# Mutational analysis of an Fv against a MIP18 family-like protein

## The starting interface

The target is a MIP18 family-like domain-containing protein from Caldisericum exile, and the binder is an antibody Fv. None of these designs has been made or assayed; all structures and binding effects are computed.

Target sequence: MNELERKIIEALKKVKDPETGNDIISENLVYGFTPKEQYIKVFVSFEGSTPTCNFCKAISWTIIDKISSEIISALKEIGFETVEVVEELNPKLIYKAG

Starting design: VH: QVQLVQSGAEVKKPGASVKVSCKASGYTFTRYLISWVRQAPGQGLEWMGVILTPDLIMYAQKLQGRVTMTTDTSTSTAYMELRSLRSDDTAVYYCARLLIRRMDVWGQGTTVTVSS VL: DIQMTQSPSSLSASVGDRVTITCRASEDIDDAVSWYQQKPGKAPKLLIYAADRLETGVPSRFSGSGSGTDFTLTISSLQPEDFATYYCQQYYDGITFGQGTKLEIK

The two are predicted to dock like this:
Amino acid sequence: MNELERKIIEALKKVKDPETGNDIISENLVYGFTPKEQYIKVFVSFEGSTPTCNFCKAISWTIIDKISSEIISALKEIGFETVEVVEELNPKLIYKAG
Amino acid sequence: QVQLVQSGAEVKKPGASVKVSCKASGYTFTRYLISWVRQAPGQGLEWMGVILTPDLIMYAQKLQGRVTMTTDTSTSTAYMELRSLRSDDTAVYYCARLLIRRMDVWGQGTTVTVSS
Amino acid sequence: DIQMTQSPSSLSASVGDRVTITCRASEDIDDAVSWYQQKPGKAPKLLIYAADRLETGVPSRFSGSGSGTDFTLTISSLQPEDFATYYCQQYYDGITFGQGTKLEIK
Repeated sequence: MNELERKIIEALKKVKDPETGNDIISENLVYGFTPKEQYIKVFVSFEGSTPTCNFCKAISWTIIDKISSEIISALKEIGFETVEVVEELNPKLIYKAG
Repeated sequence: QVQLVQSGAEVKKPGASVKVSCKASGYTFTRYLISWVRQAPGQGLEWMGVILTPDLIMYAQKLQGRVTMTTDTSTSTAYMELRSLRSDDTAVYYCARLLIRRMDVWGQGTTVTVSS
Repeated sequence: DIQMTQSPSSLSASVGDRVTITCRASEDIDDAVSWYQQKPGKAPKLLIYAADRLETGVPSRFSGSGSGTDFTLTISSLQPEDFATYYCQQYYDGITFGQGTKLEIK
């Protein structure tokens, strides 16, 4: 694992899942990332974690937006200019970009 | 430690308003949601609403139009204001941290008494 | 609104007893139920969520089961500190609580 990949993982470990209290790396929500210069795409599995109930979906989307914002902030803090957070099994689903 | 601390007891007359505060500590306030629940004397729990974003609040239908919920992220504090108070609004008012499937941390409660 | 009807309204039991409290939803709510314990003068405390998932730090004598419309909370061996009122709560569409079950220790 190269130095850049280590920095990315350390930054992502600062992001917690409010539902479990665990960081998103330790609970396997992050499936991968593709850095390219000042850009990075992060692949997450949020659909597998979303409950089926209507009220749960509204709360879940709000929490997903909060987690995605923290991912972007953490990766910008280590030097990326553009961050995309996408669903790993459906990368056309962009949760947040910034 | 994760904690929600509420403002003190209030005594109000019918027609007045009350604003209860709920100060969070021990966690990142903006990462979680705050919900409000009340309990009339000798009665069960009644959900009042949840703040999803500063511009989007879900209120219980019974209270729609009389309740306003807000947050102040600079002080990590949530507020619930209930207007046009009636005697049947006498209750203990709780704030709680809402997750997708549960309310895991609760404030100590604020007693509001509405009497003439 | 989805109504949650608890049964019984109250019961008395002895230390060591197995206690079961039921909650019925007015419509199918999948597993969207949580259970709370409330002692006099205290805020509610979360026990169970998603019908059968035990919250961290809650004793293993508490368990939950059910799906659809019928749900149960079970205390496998009642302890003196379990004297409380218990509430079920749905979170399928809005939030509503059952009316509560008061558990008294003989």

Numbering is sequential along each chain. Binder residues are labelled VH or VL, and unlabelled residues belong to the target.

CDR-H3 spans the site: VH Ile100 packs against Pro51, Cys56, Ile59, Ser60 and Ile63, while VH Arg101 and VH Arg102 form salt bridges with Glu19. Phe55 sits among VH Trp47, VH Met58 and VL Ile95. CDR-H1 reaches Lys16, Pro18, Lys66 and Glu70, and CDR-L3 lies along Cys53, Phe55 and Cys56. The starting design serves as the first lead.

## The Phe55 patch and CDR-H1

Round 1 tests VL G94A in CDR-L3, and the predicted interaction with the target is unaffected. Glycine and alanine both only graze Phe55, so the added methyl group appears to contribute little. The lead is unchanged.

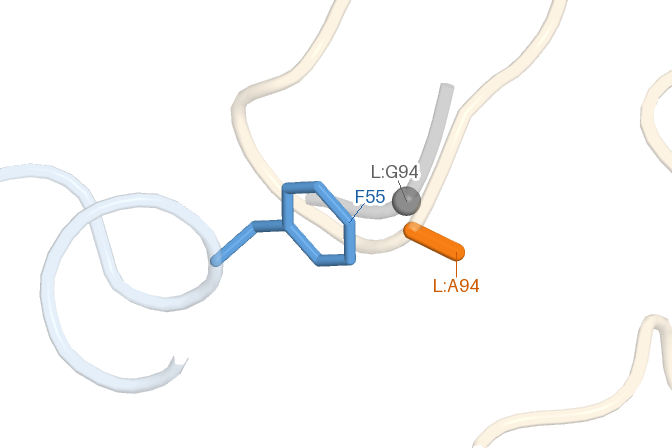
VL G94A beside Phe55, with the old side chain gray, the new one orange and target residues blue. The close-ups each come from a single predicted structure, whose polar contacts are dashed; only those that persist from model to model count as bonds in the text.

Round 2 combines VH Y32F in CDR-H1 with VH L52I in CDR-H2, and modelled binding is weaker than in the current lead. VH Tyr32 normally rests on Pro18, and VH Leu52 brushes Ile59 and Thr62. The variant cannot be placed reliably, so the lost hydroxyl and the altered branching both remain possible causes. Neither is kept.

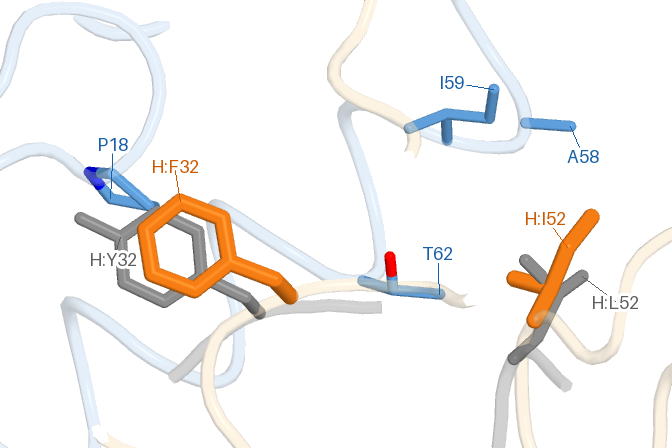
VH Y32F and VH L52I with Pro18, Ala58, Ile59 and Thr62.

When round 3 introduces VH T30V into CDR-H1, predicted binding holds steady. The hydrogen bond to Lys66 comes from the backbone and survives, suggesting that the threonine hydroxyl is dispensable. The lead retains threonine.

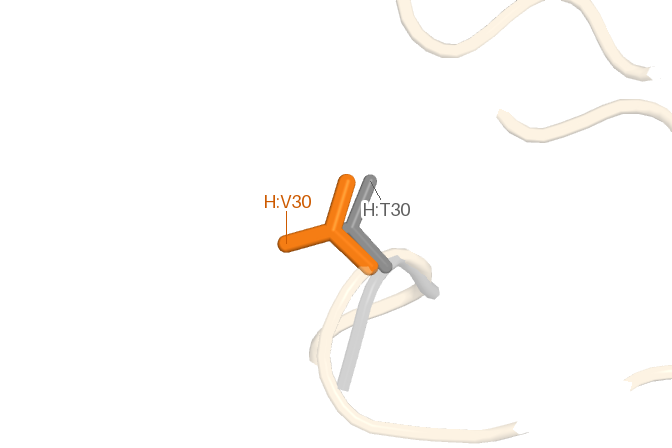
VH T30V, with no target residue near enough to draw.

In round 4, VL I95Y in CDR-L3 sharply lowers computed affinity relative to the current lead. Isoleucine packs against Phe55, whereas the tyrosine variant finds no dependable binding mode. The larger ring probably crowds this hydrophobic patch, and it is discarded.

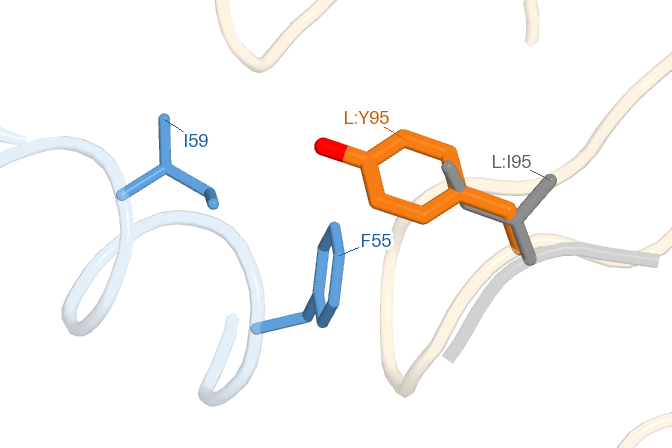
VL I95Y laid onto the earlier pose, with Phe55 and Ile59.

Round 5 pairs VH T30F with VL Y92Q in CDR-L3, giving a predicted gain in affinity. VH Phe30 keeps the backbone bond to Lys66 and adds packing against Lys66, Ser69 and Glu70. Like the tyrosine, VL Gln92 contacts Cys53 and bonds backbone to backbone with Phe55; a similar bond to Asn54 now appears. Elsewhere, VH Leu98 gains Ile59 and VH Ile100 loses Pro51. This round cannot divide the credit, and both mutations enter the lead.

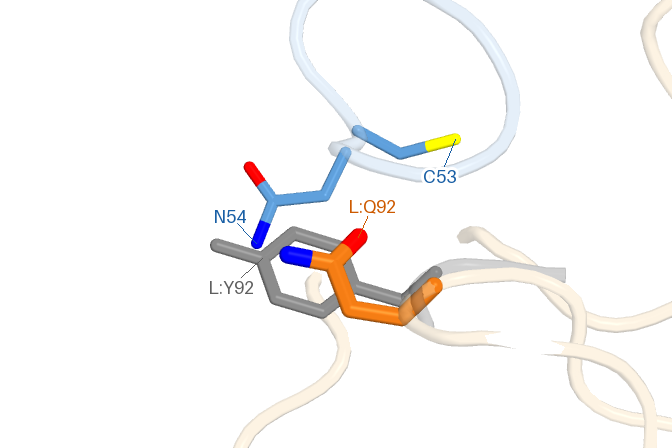
VL Y92Q with Cys53 and Asn54.

## The Pro18–Glu19 loop and CDR-L3

Round 6 makes VH L99F in CDR-H3, and the modelled interaction suffers badly. Leucine sits lightly against Pro18, Glu19 and Ile59, but phenylalanine leaves the complex without a credible pose. A rigid ring may not fit beside this target loop, so leucine stays.

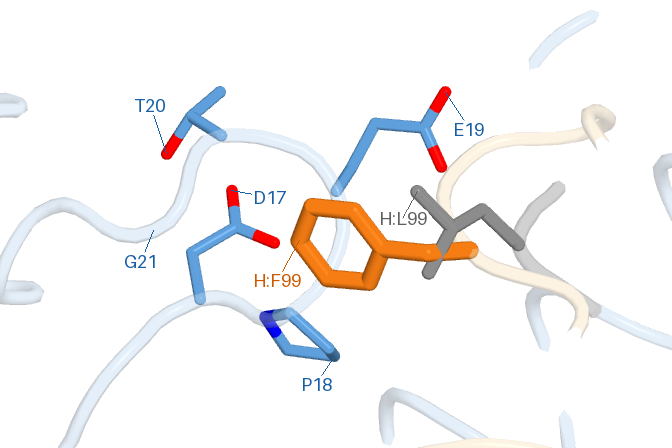
VH L99F laid onto the earlier pose, with target residues Asp17 to Gly21.

With VL D93H in CDR-L3, round 7 yields predicted binding about as strong as the current lead's. Aspartate only skims Phe55 and histidine makes no consistent contact, as would suit a peripheral position. The mutation is not adopted.

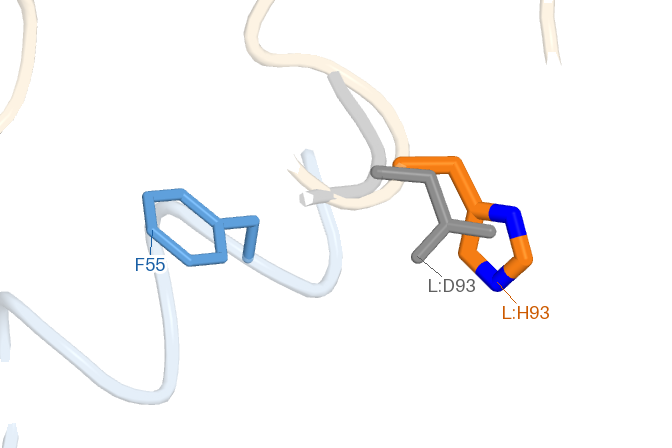
VL D93H near Phe55.

When round 8 introduces VH R31N in CDR-H1 and VH M58L in CDR-H2, computed binding declines. VH Arg31 forms a salt bridge with Glu70, bonds to the Lys14 backbone and packs against Lys16 and Pro18. The shorter, neutral asparagine reaches only Glu70, through a hydrogen bond and packing. VH Leu58 also largely gives up the methionine's contact with Phe55. Either loss could matter, and both mutations are dropped.

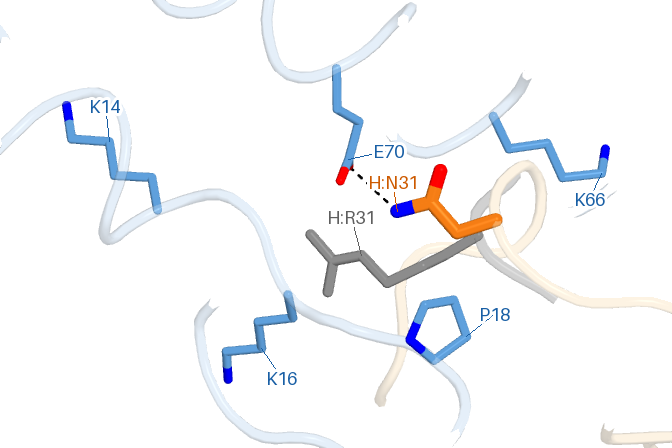
VH R31N with Lys14, Lys16, Pro18, Lys66 and Glu70.

In round 9, VH Y32V with VL I95Y lowers predicted affinity far below the current lead. The original residues pack against Pro18 and Phe55, respectively, and no reliable pose remains. Because VL I95Y was already damaging alone, this discarded pair says little about the valine.

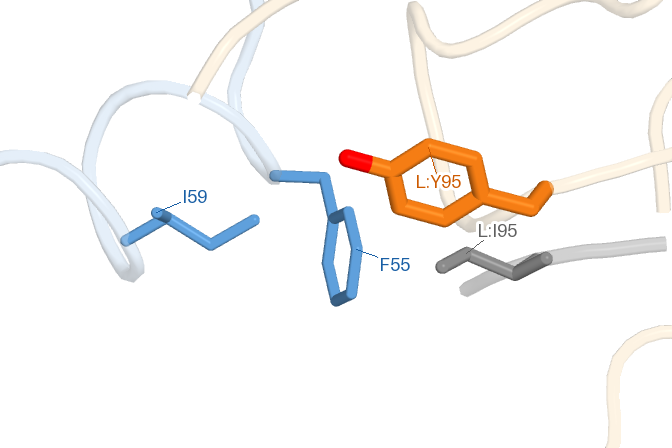
VL I95Y with Phe55 and Ile59.

Round 10 combines VH Y32N with the reversion VL Q92Y, for a large predicted loss in affinity. The lead's contacts here are with Pro18 and the Cys53–Phe55 stretch, and the variant cannot be positioned with confidence. Removing the ring from Pro18 is a plausible cause but is not isolated. The lead stands.

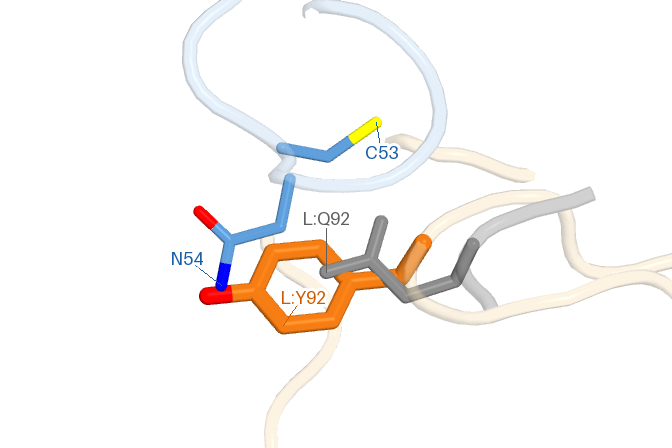
VL Q92Y with Cys53 and Asn54.

Round 11 tests VH R102K in CDR-H3, and the computed interaction suffers severely. Arginine engages Glu19 through both a salt bridge and a hydrogen bond to its backbone; lysine gives no trustworthy pose. Charge alone seems insufficient, perhaps because only the broad guanidinium group can serve both partners. Arginine is retained.

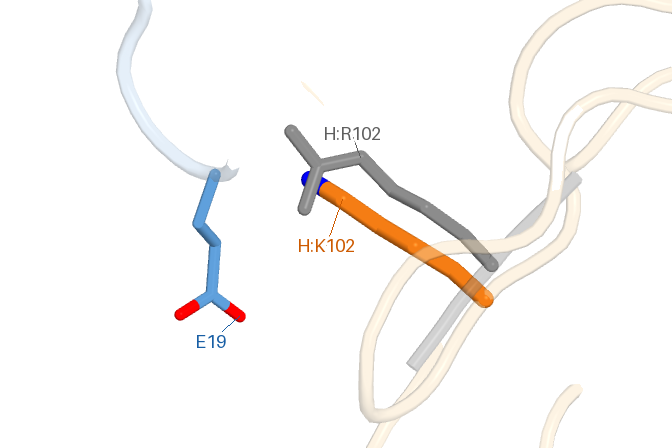
VH R102K with Glu19.

With VL Y91R in CDR-L3, round 12 produces much stronger modelled binding than the current lead. Tyrosine packs against Cys53 and Cys56, whereas arginine contacts Phe55 and Cys56. VH Val50 gains Phe55, VH Leu99 gains Pro18 and VH Ile100 recovers Pro51, although VH Arg101 loses its salt bridge to Glu19. The new arginine forms no salt bridge with the target, so the benefit may come from a flexible side chain allowing a closer fit. This variant becomes the lead.

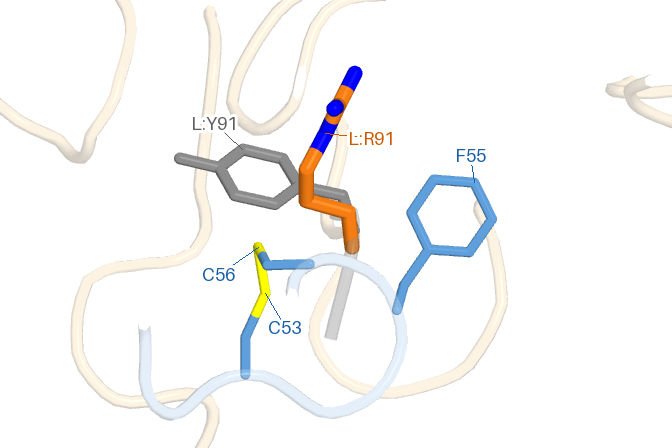
VL Y91R with Cys53, Phe55 and Cys56.

## The Ile59 helix and its surroundings

When round 13 introduces VH L98I in CDR-H3 and VL D30G in CDR-L1, predicted binding holds steady. VH Ile98 keeps Phe55 but loses Ile59, and glycine removes the aspartate's hydrogen bond to Thr52. VH Tyr32 gains a bond to the Pro18 backbone, while VH Arg101 loses its backbone bond to Glu19. The lost contacts appear dispensable or compensated, and the lead is unchanged.

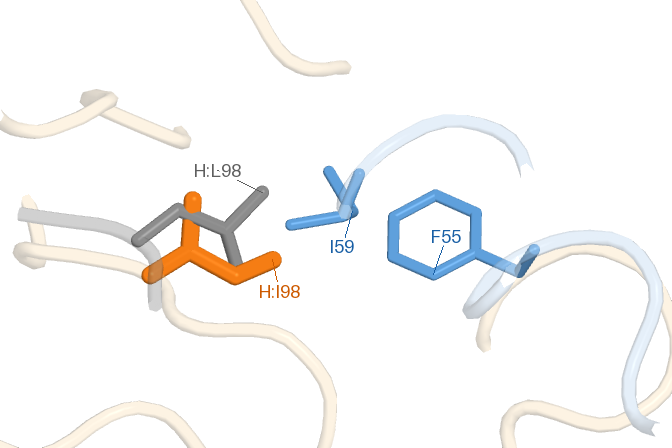
VH L98I with Phe55 and Ile59.

In round 14, VH L33Y in CDR-H1 lowers computed affinity relative to the current lead. Leucine packs against Ile59 and Thr62; tyrosine contacts Ile59, Ile63 and Lys66 and hydrogen-bonds to Thr62. However, VH Phe30, VH Val50 and VH Leu99 lose packing against Lys66, Phe55 and Pro18, respectively. The ring seems to win local contacts at its neighbours' expense, and leucine stays.

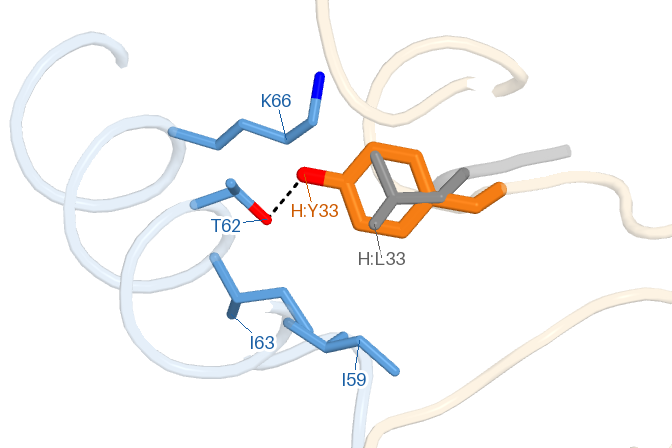
VH L33Y with Ile59, Thr62, Ile63 and Lys66.

Round 15 makes VH L56K in CDR-H2, giving a predicted gain in affinity. Neither side chain touches the target consistently. VH Arg101 gains Pro51, while VH Leu33 loses Thr62 and VH Leu99 loses Pro18. These shifts do not explain the gain, but the lysine is carried forward.

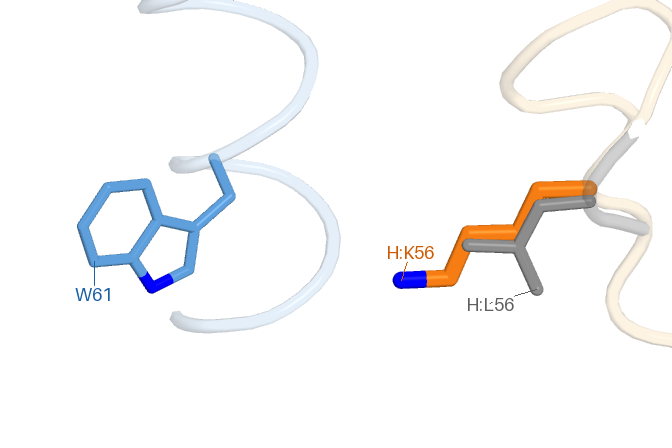
VH L56K near Trp61.

Round 16 tests VL G94L, and the modelled interaction is unaffected. Leucine, like glycine and alanine, makes only glancing contact with Phe55, so this position appears to tolerate bulk without rewarding it. Glycine remains.

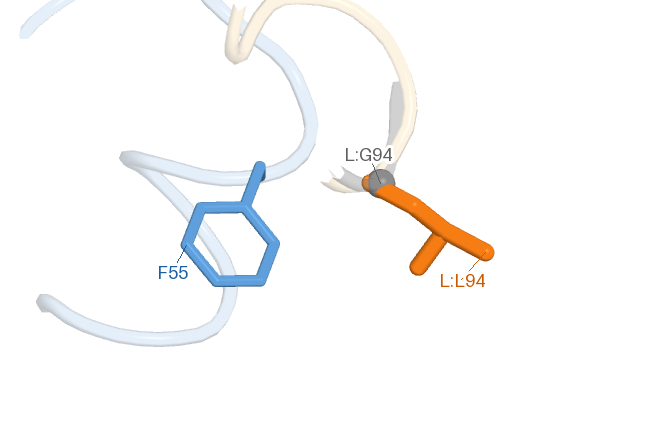
VL G94L beside Phe55.

With VH R31I and VH L99D, round 17 yields far weaker predicted binding than the current lead, and no reliable pose. Isoleucine cannot reproduce the arginine's polar bonds to Glu70 and Lys14, and aspartate puts negative charge where leucine packs against acidic Glu19. Either could be responsible, and neither is kept.

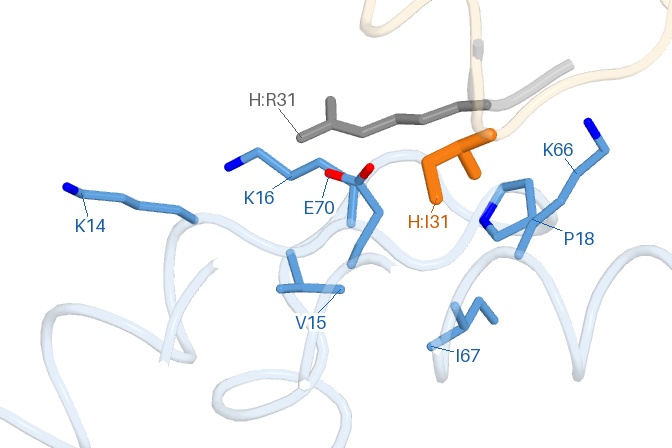
VH R31I with nearby residues including Lys14, Lys16, Pro18 and Glu70.

When round 18 introduces VL Q92Y alone, computed binding declines. Tyrosine keeps the Cys53 contact and the backbone bonds to Asn54 and Phe55, so these do not account for glutamine's advantage. Although VH Tyr32 gains a bond to the Pro18 backbone, VL Arg91 loses Phe55, VH Leu52 loses Thr62 and VH Arg101 loses Pro51. Glutamine may let the surrounding residues seat better, and it stays.

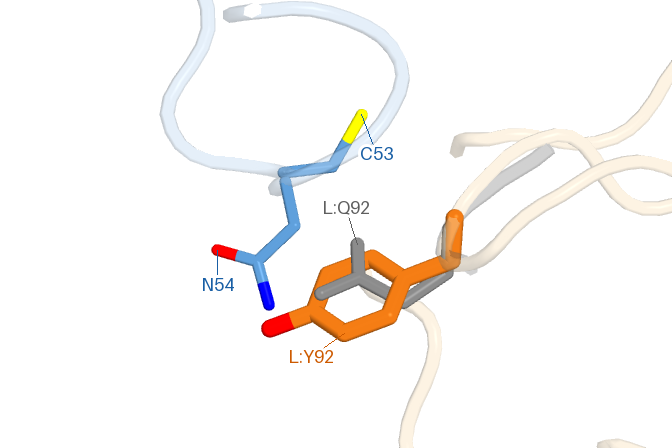
VL Q92Y with Cys53 and Asn54.

## What the target wants from a binder

The best design is the round 15 lead, carrying VH T30F, VH L56K, VL Y91R and VL Y92Q. Its predicted binding is far stronger than at the start, and its interface is modelled with confidence.

Final design: VH: QVQLVQSGAEVKKPGASVKVSCKASGYTFFRYLISWVRQAPGQGLEWMGVILTPDKIMYAQKLQGRVTMTTDTSTSTAYMELRSLRSDDTAVYYCARLLIRRMDVWGQGTTVTVSS VL: DIQMTQSPSSLSASVGDRVTITCRASEDIDDAVSWYQQKPGKAPKLLIYAADRLETGVPSRFSGSGSGTDFTLTISSLQPEDFATYYCQQRQDGITFGQGTKLEIK

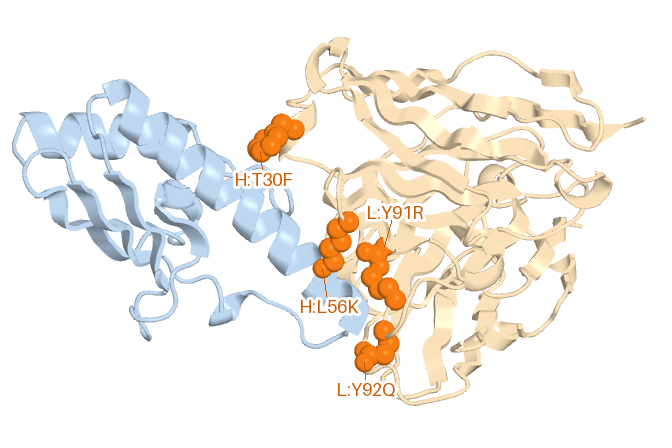
The final complex, with the target pale blue, the binder pale orange and the mutated side chains as orange spheres.

The predictions favor a closely fitted hydrophobic centre. VH Trp47, VH Val50, VH Met58, VH Leu98 and VL Ile95 surround Phe55, while VH Leu33 and the unvaried VH Ile100 cover Ile59 and Ile63. Beside them, arginine at VL 91 and glutamine at VL 92 are each preferred to tyrosine.

At the acidic edges, the models favor arginine specifically at VH 102, facing Glu19. They also support keeping VH Arg31 at Glu70, VH Tyr32 on Pro18 and VH Phe30 along Lys66, although these side chains are tested only alongside other mutations. Lysine is preferred to leucine at VH 56 for reasons that remain unclear, and VL 93 and VL 94 tolerate the changes tried.

The main things to avoid, on these predictions, are lysine at VH 102 and aromatic rings in place of VH Leu33, VH Leu99 or VL Ile95, where aliphatic side chains appear to fit the target better.